# Nanobody edits against an Acinetobacter TIR domain protein

The target is a Toll/interleukin-1 receptor (TIR) domain-containing protein from Acinetobacter.

Target sequence: MTEKTKIFISYSHKNENHFLALMAHLNAIAKYNNLEIFTDQIVDIGQDLDETIQNNLKNAHMVVCIVSTDYLNSDYCVRKELEIAVEKQVIDNTKIFPIIAEECIWKRTYFGNIKCAPKDGVPVSKYENIESTYLTIVDQLMNQIERNREVEAEKKKRA

Starting nanobody, numbered sequentially along the chain: QVQLVESGGGLVQAGGSLRLSCAASGRTDGIYLMGWFRQAQGKEREFVATIRRSDGTLYYTNSVKGRFTISRDDATNTVYLQMNSLKPEDTAIYYCAALVRFRLGGGIPLKFPMYWGQGTQVTVSS

A model of the two together, with the target as the first chain:
Amino acid sequence: MTEKTKIFISYSHKNENHFLALMAHLNAIAKYNNLEIFTDQIVDIGQDLDETIQNNLKNAHMVVCIVSTDYLNSDYCVRKELEIAVEKQVIDNTKIFPIIAEECIWKRTYFGNIKCAPKDGVPVSKYENIESTYLTIVDQLMNQIERNREVEAEKKKRA
Amino acid sequence: QVQLVESGGGLVQAGGSLRLSCAASGRTDGIYLMGWFRQAQGKEREFVATIRRSDGTLYYTNSVKGRFTISRDDATNTVYLQMNSLKPEDTAIYYCAALVRFRLGGGIPLKFPMYWGQGTQVTVSS
């Protein structure tokens, strides 16, 4: 149990419904798949909120972004979470996993330059069943995690 | 449009020191991370050290911790890499890099392009 994958969920609190739908599936499998999940809502009483979030983000192997107009307009999500995630991608190959949750201007932003879930960037809100759509997204996320673990295992063999 | 100009590379004996400089010019207001990468012959380019512009946060790859120090001079938009206790394994082309944030009007990020210098050779003889 020494190789947990640390996942930070970056989202606007105005999109709580999307966050909860994602977490319903992700929490169900986290223990069995050695996942540790962090958000900006996990801060112990008496701890500095910004410092705790930045430390969790600094240690993340993967950053999941729940993208919406509210996300793109959130200075905290953009400046304190997304920009640090891009920095870490350059420094230690942290992976960014964007989920297009709602219709928004994402194609004209950074997210338009990278592959997003669901397929072709069709927003989750446009699917008939949001719960089953997030189940599919969690399956895609797990496939990415397994590929990342394989890459890291190969690097250790060469070291 | 950011231009990066490196200097300070050269040949040095193992155990010696070198200091690399990188001056940034052009549209530098969007730079939020600057630092150094290196590429040894036949290997992929790897991260060495970076400094975040906003708060000075430092990152180092493990193999250089305690031997290399990154620093900056904000007045000149210059970063430095002080390389001490050099080893033959440190032989590589060293590239200055800058991670820039482009924004749409209103602050939404459009792109995070990475700009690179020309590279400067560092050779450590045994």

Every structure and outcome here reflects a model's prediction of the interface rather than a laboratory measurement.

## 1. L104Y/F112L

L104Y/F112L ranks far lower than the starting nanobody, which remains the parent sequence until a mutant outperforms it. In CDR3, L104 only grazes target R108, whereas F112 rests against target E83, V86 and Y110. The mutant cannot be placed reliably. Losing the phenylalanine ring is a plausible cause, but neither edit is isolated.

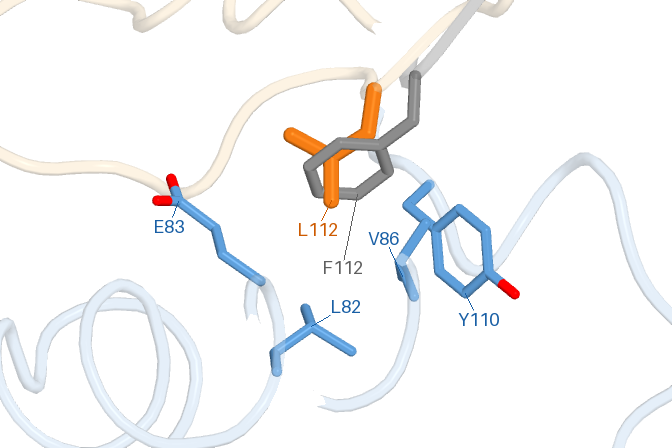
F112L beside target L82, E83, V86 and Y110, with the old side chain gray, the new one orange and target residues blue. Each close-up shows one of several predicted models, with close polar atoms joined by dashes; the description keeps to bonds found in a majority of the models.

## 2. R52E/L110D/F112H

R52E/L110D/F112H is predicted to impair binding severely. R52 in CDR2 forms a salt bridge with target E87, which glutamate would probably repel. In CDR3, the L110 backbone hydrogen-bonds to target Y110 and N113, and histidine makes the F112 packing site more polar. No dependable pose emerges to separate these effects.

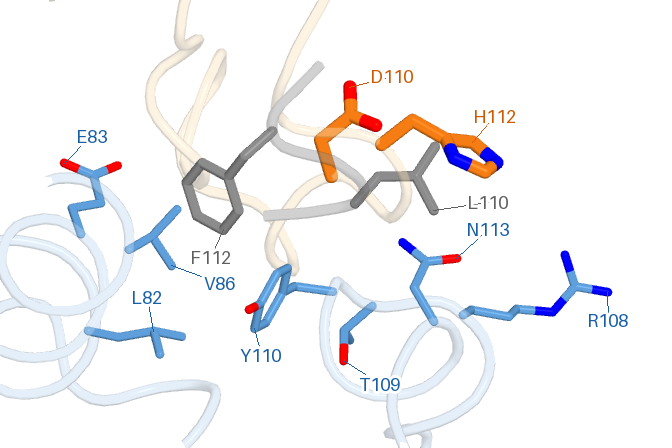
L110D/F112H near target E83, V86, Y110 and N113.

## 3. L99I/P109N

Predicted affinity decreases sharply with L99I/P109N. In CDR3, L99 lies against target V86 and V90, while P109 meets target V78 and shares a backbone hydrogen bond with target Y110. Altered branching or loss of proline's rigidity could disturb this fit, though the mutant's placement is uncertain.

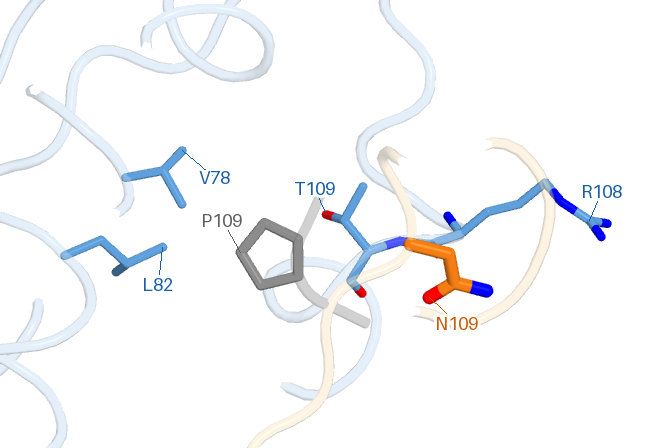
P109N overlaid on the parent pose, near target V78 and L82.

## 4. L99R/F112L

L99R/F112L underperforms heavily in silico, without a credible pose. Both original CDR3 side chains cover target V86. Adding charge and removing an aromatic ring may each spoil this nonpolar patch.

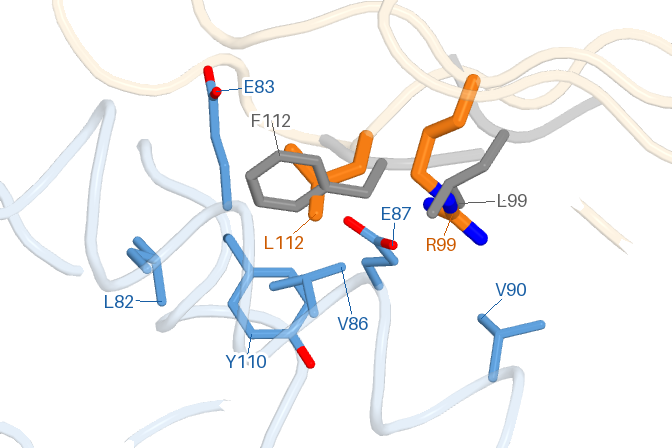
L99R/F112L near target V86, V90 and Y110.

## 5. P109N

P109N alone is predicted to bind worse, and its contacts are unresolved. Asparagine probably replaces neither proline's packing against target V78 nor its restraint on CDR3. The loss is smaller than in mutant 3, suggesting that L99I adds harm there.

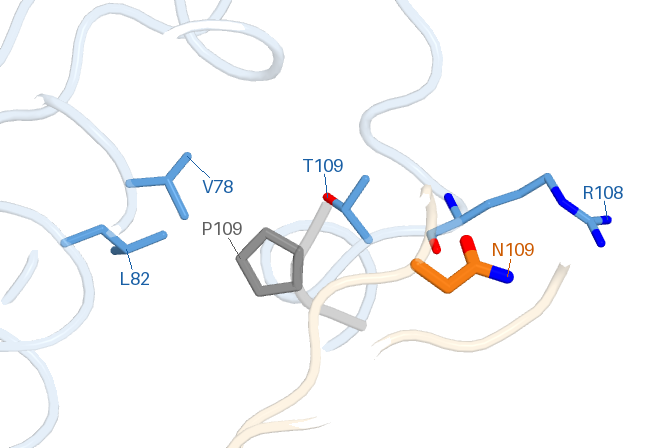
P109N superimposed on the parent pose, with target V78, L82, R108 and T109.

## 6. L99R

L99R alone ranks far lower and yields no trustworthy complex. Although target E87 is nearby, the original leucine touches target V86 and V90, a hydrophobic surface that probably cannot compensate for stripping water from arginine.

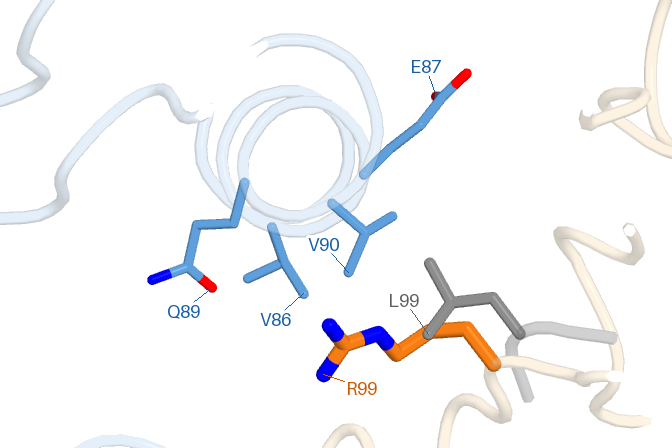
L99R beside target V86, E87 and V90.

## 7. Y32E/R52Y/L104A

Y32E/R52Y/L104A is predicted to bind much worse. Y32 in CDR1 contacts target E83 and hydrogen-bonds to its backbone, binder R52 pairs with target E87, and binder L104 is peripheral. The new geometry is uncertain, but adding negative charge while removing positive charge likely suits this acidic helix poorly.

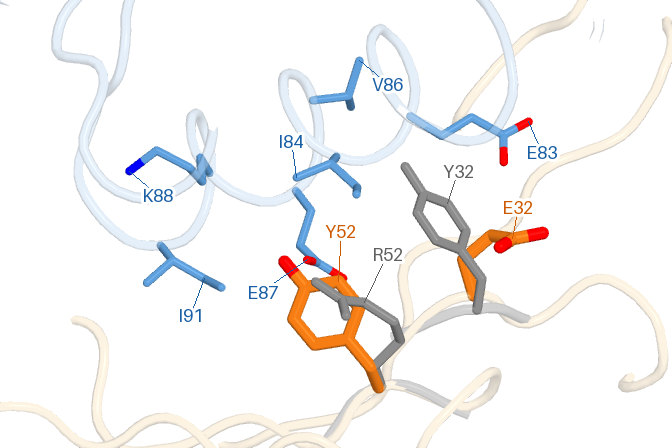
Y32E/R52Y overlaid on the parent pose, near target E83 and E87.

## 8. L99K

With L99K, predicted affinity decreases steeply and no reliable arrangement is found. Lysine echoes arginine at this CDR3 position, supporting the inference that target V86 and V90 need a nonpolar partner.

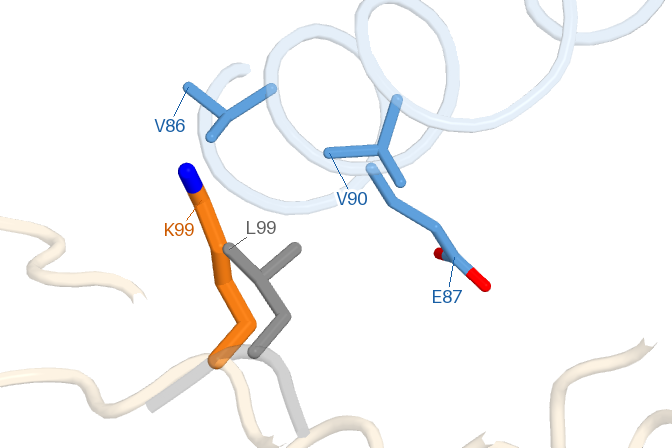
L99K beside target V86, E87 and V90.

## 9. L33I/R52V/R101D

L33I/R52V/R101D ranks far lower. L33 in CDR1 leans on target E87 and I91, while binder R52 and R101 form salt bridges with target E87 and E83, respectively. Replacing these arginines and introducing an acid plausibly undermines charge complementarity, but the mutant's pose is too uncertain to confirm this.

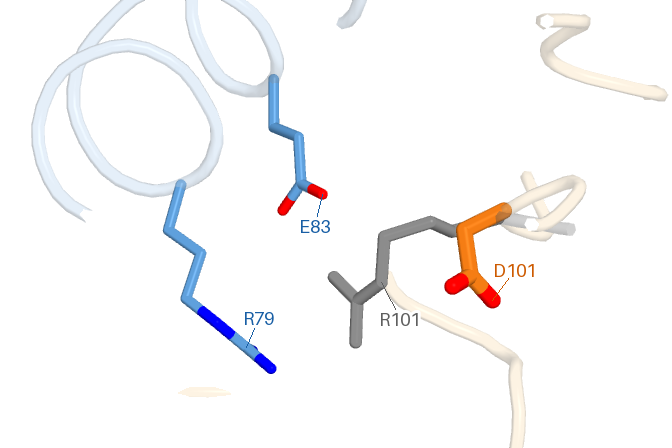
R101D placed on the parent pose, with target R79 and E83.

## 10. Y32K/R103Y/M114L

Y32K/R103Y/M114L is predicted to improve binding greatly and becomes the parent sequence. In CDR1, K32 exchanges tyrosine's hydrogen bond for salt bridges with target E83 and E87. In CDR3, R103 pairs with target E83 but sits near the positive target R79; Y103 gives up that pairing and hydrogen-bonds to R79 instead.

Binder L114 preserves methionine's contact with target V90, and binder L99 gains one with target E87. Better placement of charge may explain the gain, although no single edit can be credited.

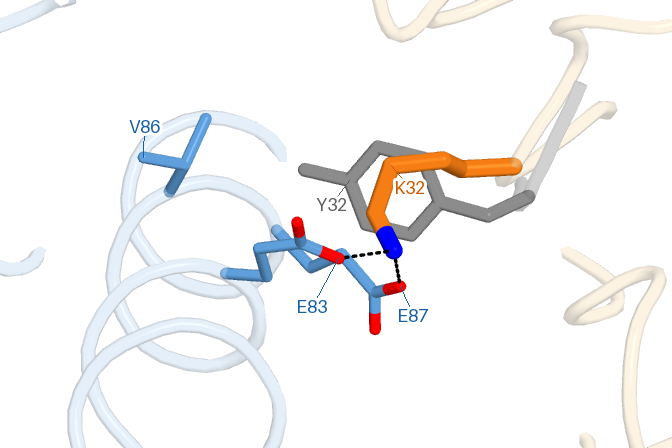
Y32K beside target E83, V86 and E87.

## 11. P109L

P109L underperforms the new parent sequence by a wide margin in silico. Proline sits against target V78 and E83 and bonds through its backbone to target Y110; leucine loses these contacts and merely brushes target T109. Neighboring binder I108 and L110 lose contacts with target T109 and N113, respectively, and binder K32 loses its bridge to target E87. Despite some new packing elsewhere, the pattern suggests that proline holds CDR3 in shape.

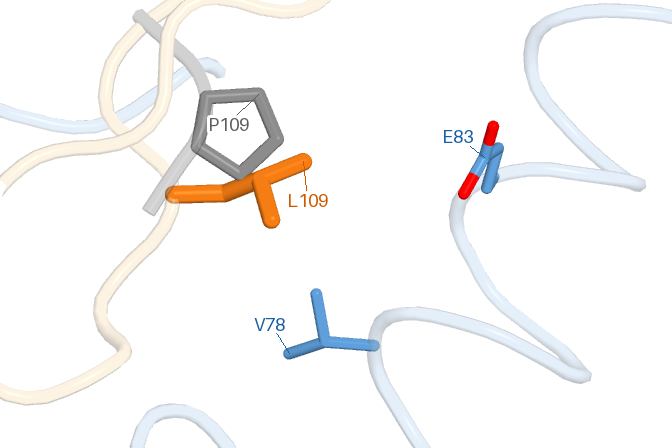
P109L with target V78 and E83.

## 12. L99Y/G107L

L99Y/G107L is predicted to impair binding strongly, leaving no convincing pose. In CDR3, L99 fits against target V86, E87 and V90, while G107 scarcely reaches target R79. Tyrosine may be too bulky, or replacing glycine may strain the loop.

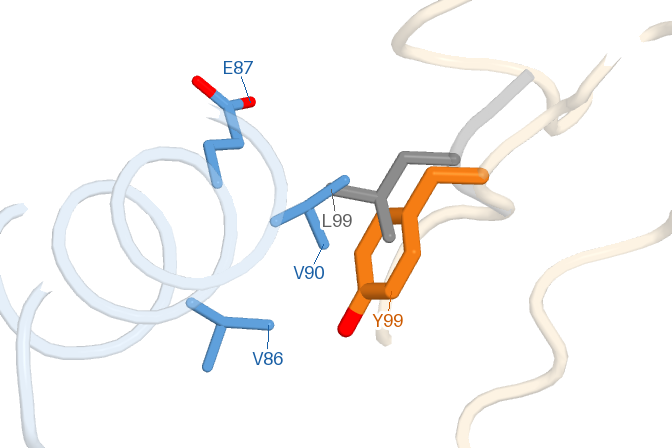
L99Y beside target V86, E87 and V90.

## 13. L33Y/Y59A/Y103Q

L33Y/Y59A/Y103Q ranks far lower. L33 in CDR1 and Y59 in CDR2 both cover target I91, and binder Y103 hydrogen-bonds to target R79. Enlarging one partner of I91 while truncating another could disrupt packing, but the new contacts cannot be assigned.

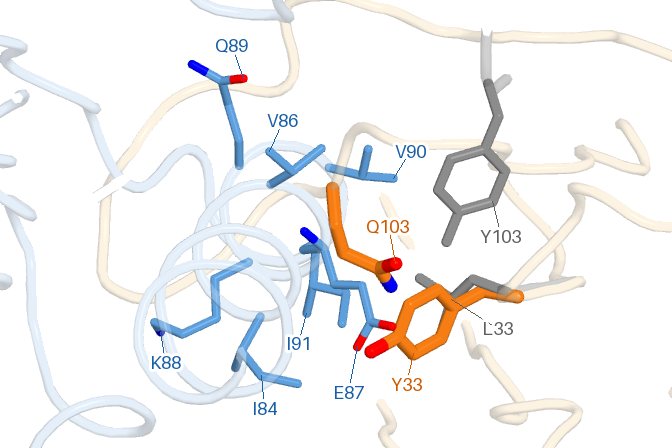
L33Y/Y103Q overlaid on the parent pose, with target E87, V90 and I91.

## 14. R52G/L110G/L114K

Predicted affinity decreases greatly for R52G/L110G/L114K, whose orientation is unresolved. The glycines remove the CDR2 charge that pairs with target E87 and the CDR3 side chain beside target T109. Added flexibility may also loosen backbone bonds to target Y110 and N113, while K114 brings charge toward the nonpolar target V90.

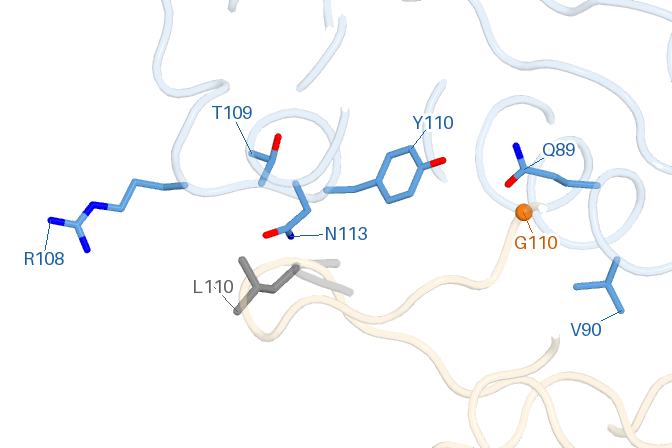
L110G superimposed on the parent pose, with target T109, Y110 and N113.

## 15. R101L

R101L is predicted to bind better and is carried forward. In CDR3, arginine forms a salt bridge with target E83 but lies close to target R79. Leucine keeps the packing against E83, and relief of repulsion from R79 apparently outweighs the lost bridge.

Binder I108 and P109 gain contact with target L72, and binder Y59 gains a hydrogen bond to target E87. Some contacts lapse, including that of binder L110 with target N113.

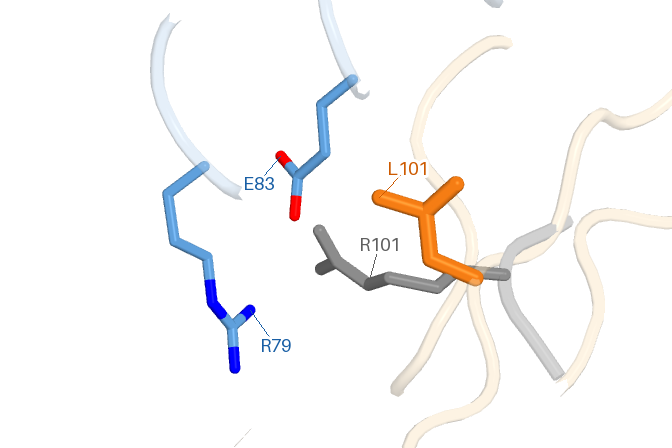
R101L beside target R79 and E83.

## 16. P109H/F112M

P109H/F112M underperforms severely in silico. H109 meets target I105, abandoning proline's packing against target L72, V78 and L82 and its backbone bond to target Y110. M112 retains phenylalanine's contacts with target L82, V86 and Y110, while binder K32 loses its bridge to target E83. Given the other proline replacements, P109H is the likelier cause, though F112M is not tested alone.

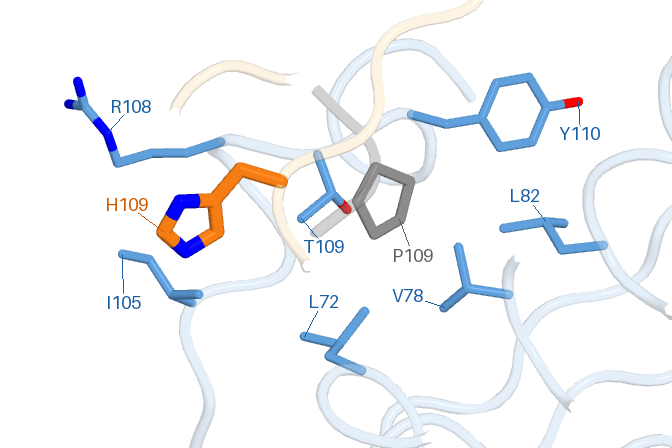
P109H with target L72, V78, L82, I105 and Y110.

## 17. K32R/Y59W

K32R/Y59W ranks higher and becomes the parent sequence. K32 in CDR1 by now bridges only to target E83, whereas arginine's broader charged group reaches both E83 and E87. In CDR2, W59 loses tyrosine's hydrogen bond to target E87 but stays against target I91. Binder T50 now also touches I91, and binder L99 regains target E87. Either edit could supply the gain.

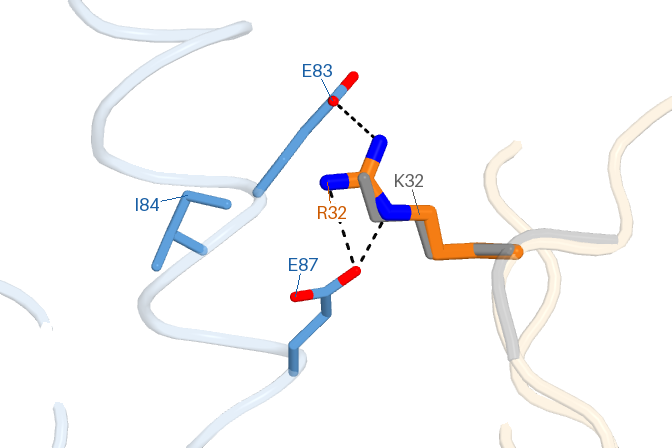
K32R beside target E83, I84 and E87.

## The resulting design and what the predictions favor

The best design carries Y32R/Y59W/R101L/R103Y/M114L, ranks far higher than the starting nanobody and has a confidently predicted interface.

Final sequence: QVQLVESGGGLVQAGGSLRLSCAASGRTDGIRLMGWFRQAQGKEREFVATIRRSDGTLWYTNSVKGRFTISRDDATNTVYLQMNSLKPEDTAIYYCAALVLFYLGGGIPLKFPLYWGQGTQVTVSS

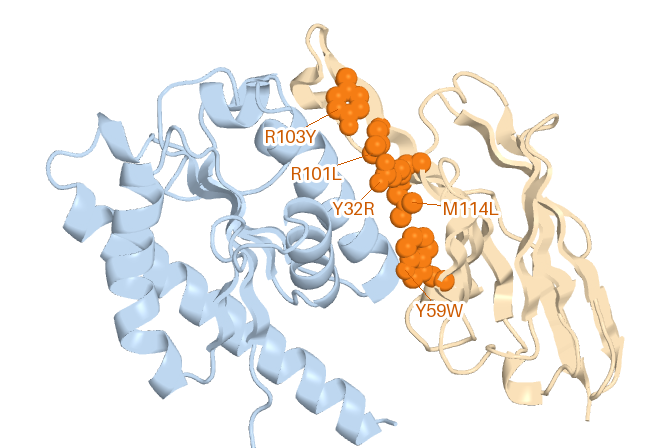
The whole final complex, with the target pale blue, the binder pale orange and side chains that differ from the start as orange spheres.

The predictions favor positive side chains at binder positions 32 and 52, facing the acidic patch of target E83 and E87. Near target R79 they favor uncharged residues, with leucine at binder position 101 and, less certainly, tyrosine at 103.

Target V86, V90 and I91 are best served by nonpolar or aromatic partners: binder L33, W59, L99, F112 and L114, together with framework F37 and F47. Binder P109 appears to seat CDR3 against target L72, V78 and L82, supporting backbone hydrogen bonds to target Y110.

The clearest changes to avoid are a positive charge at binder position 99 and replacement of P109. Removing binder R52 or F112, or adding acids opposite the target glutamates, also looks unfavorable, although that evidence comes only from combined edits.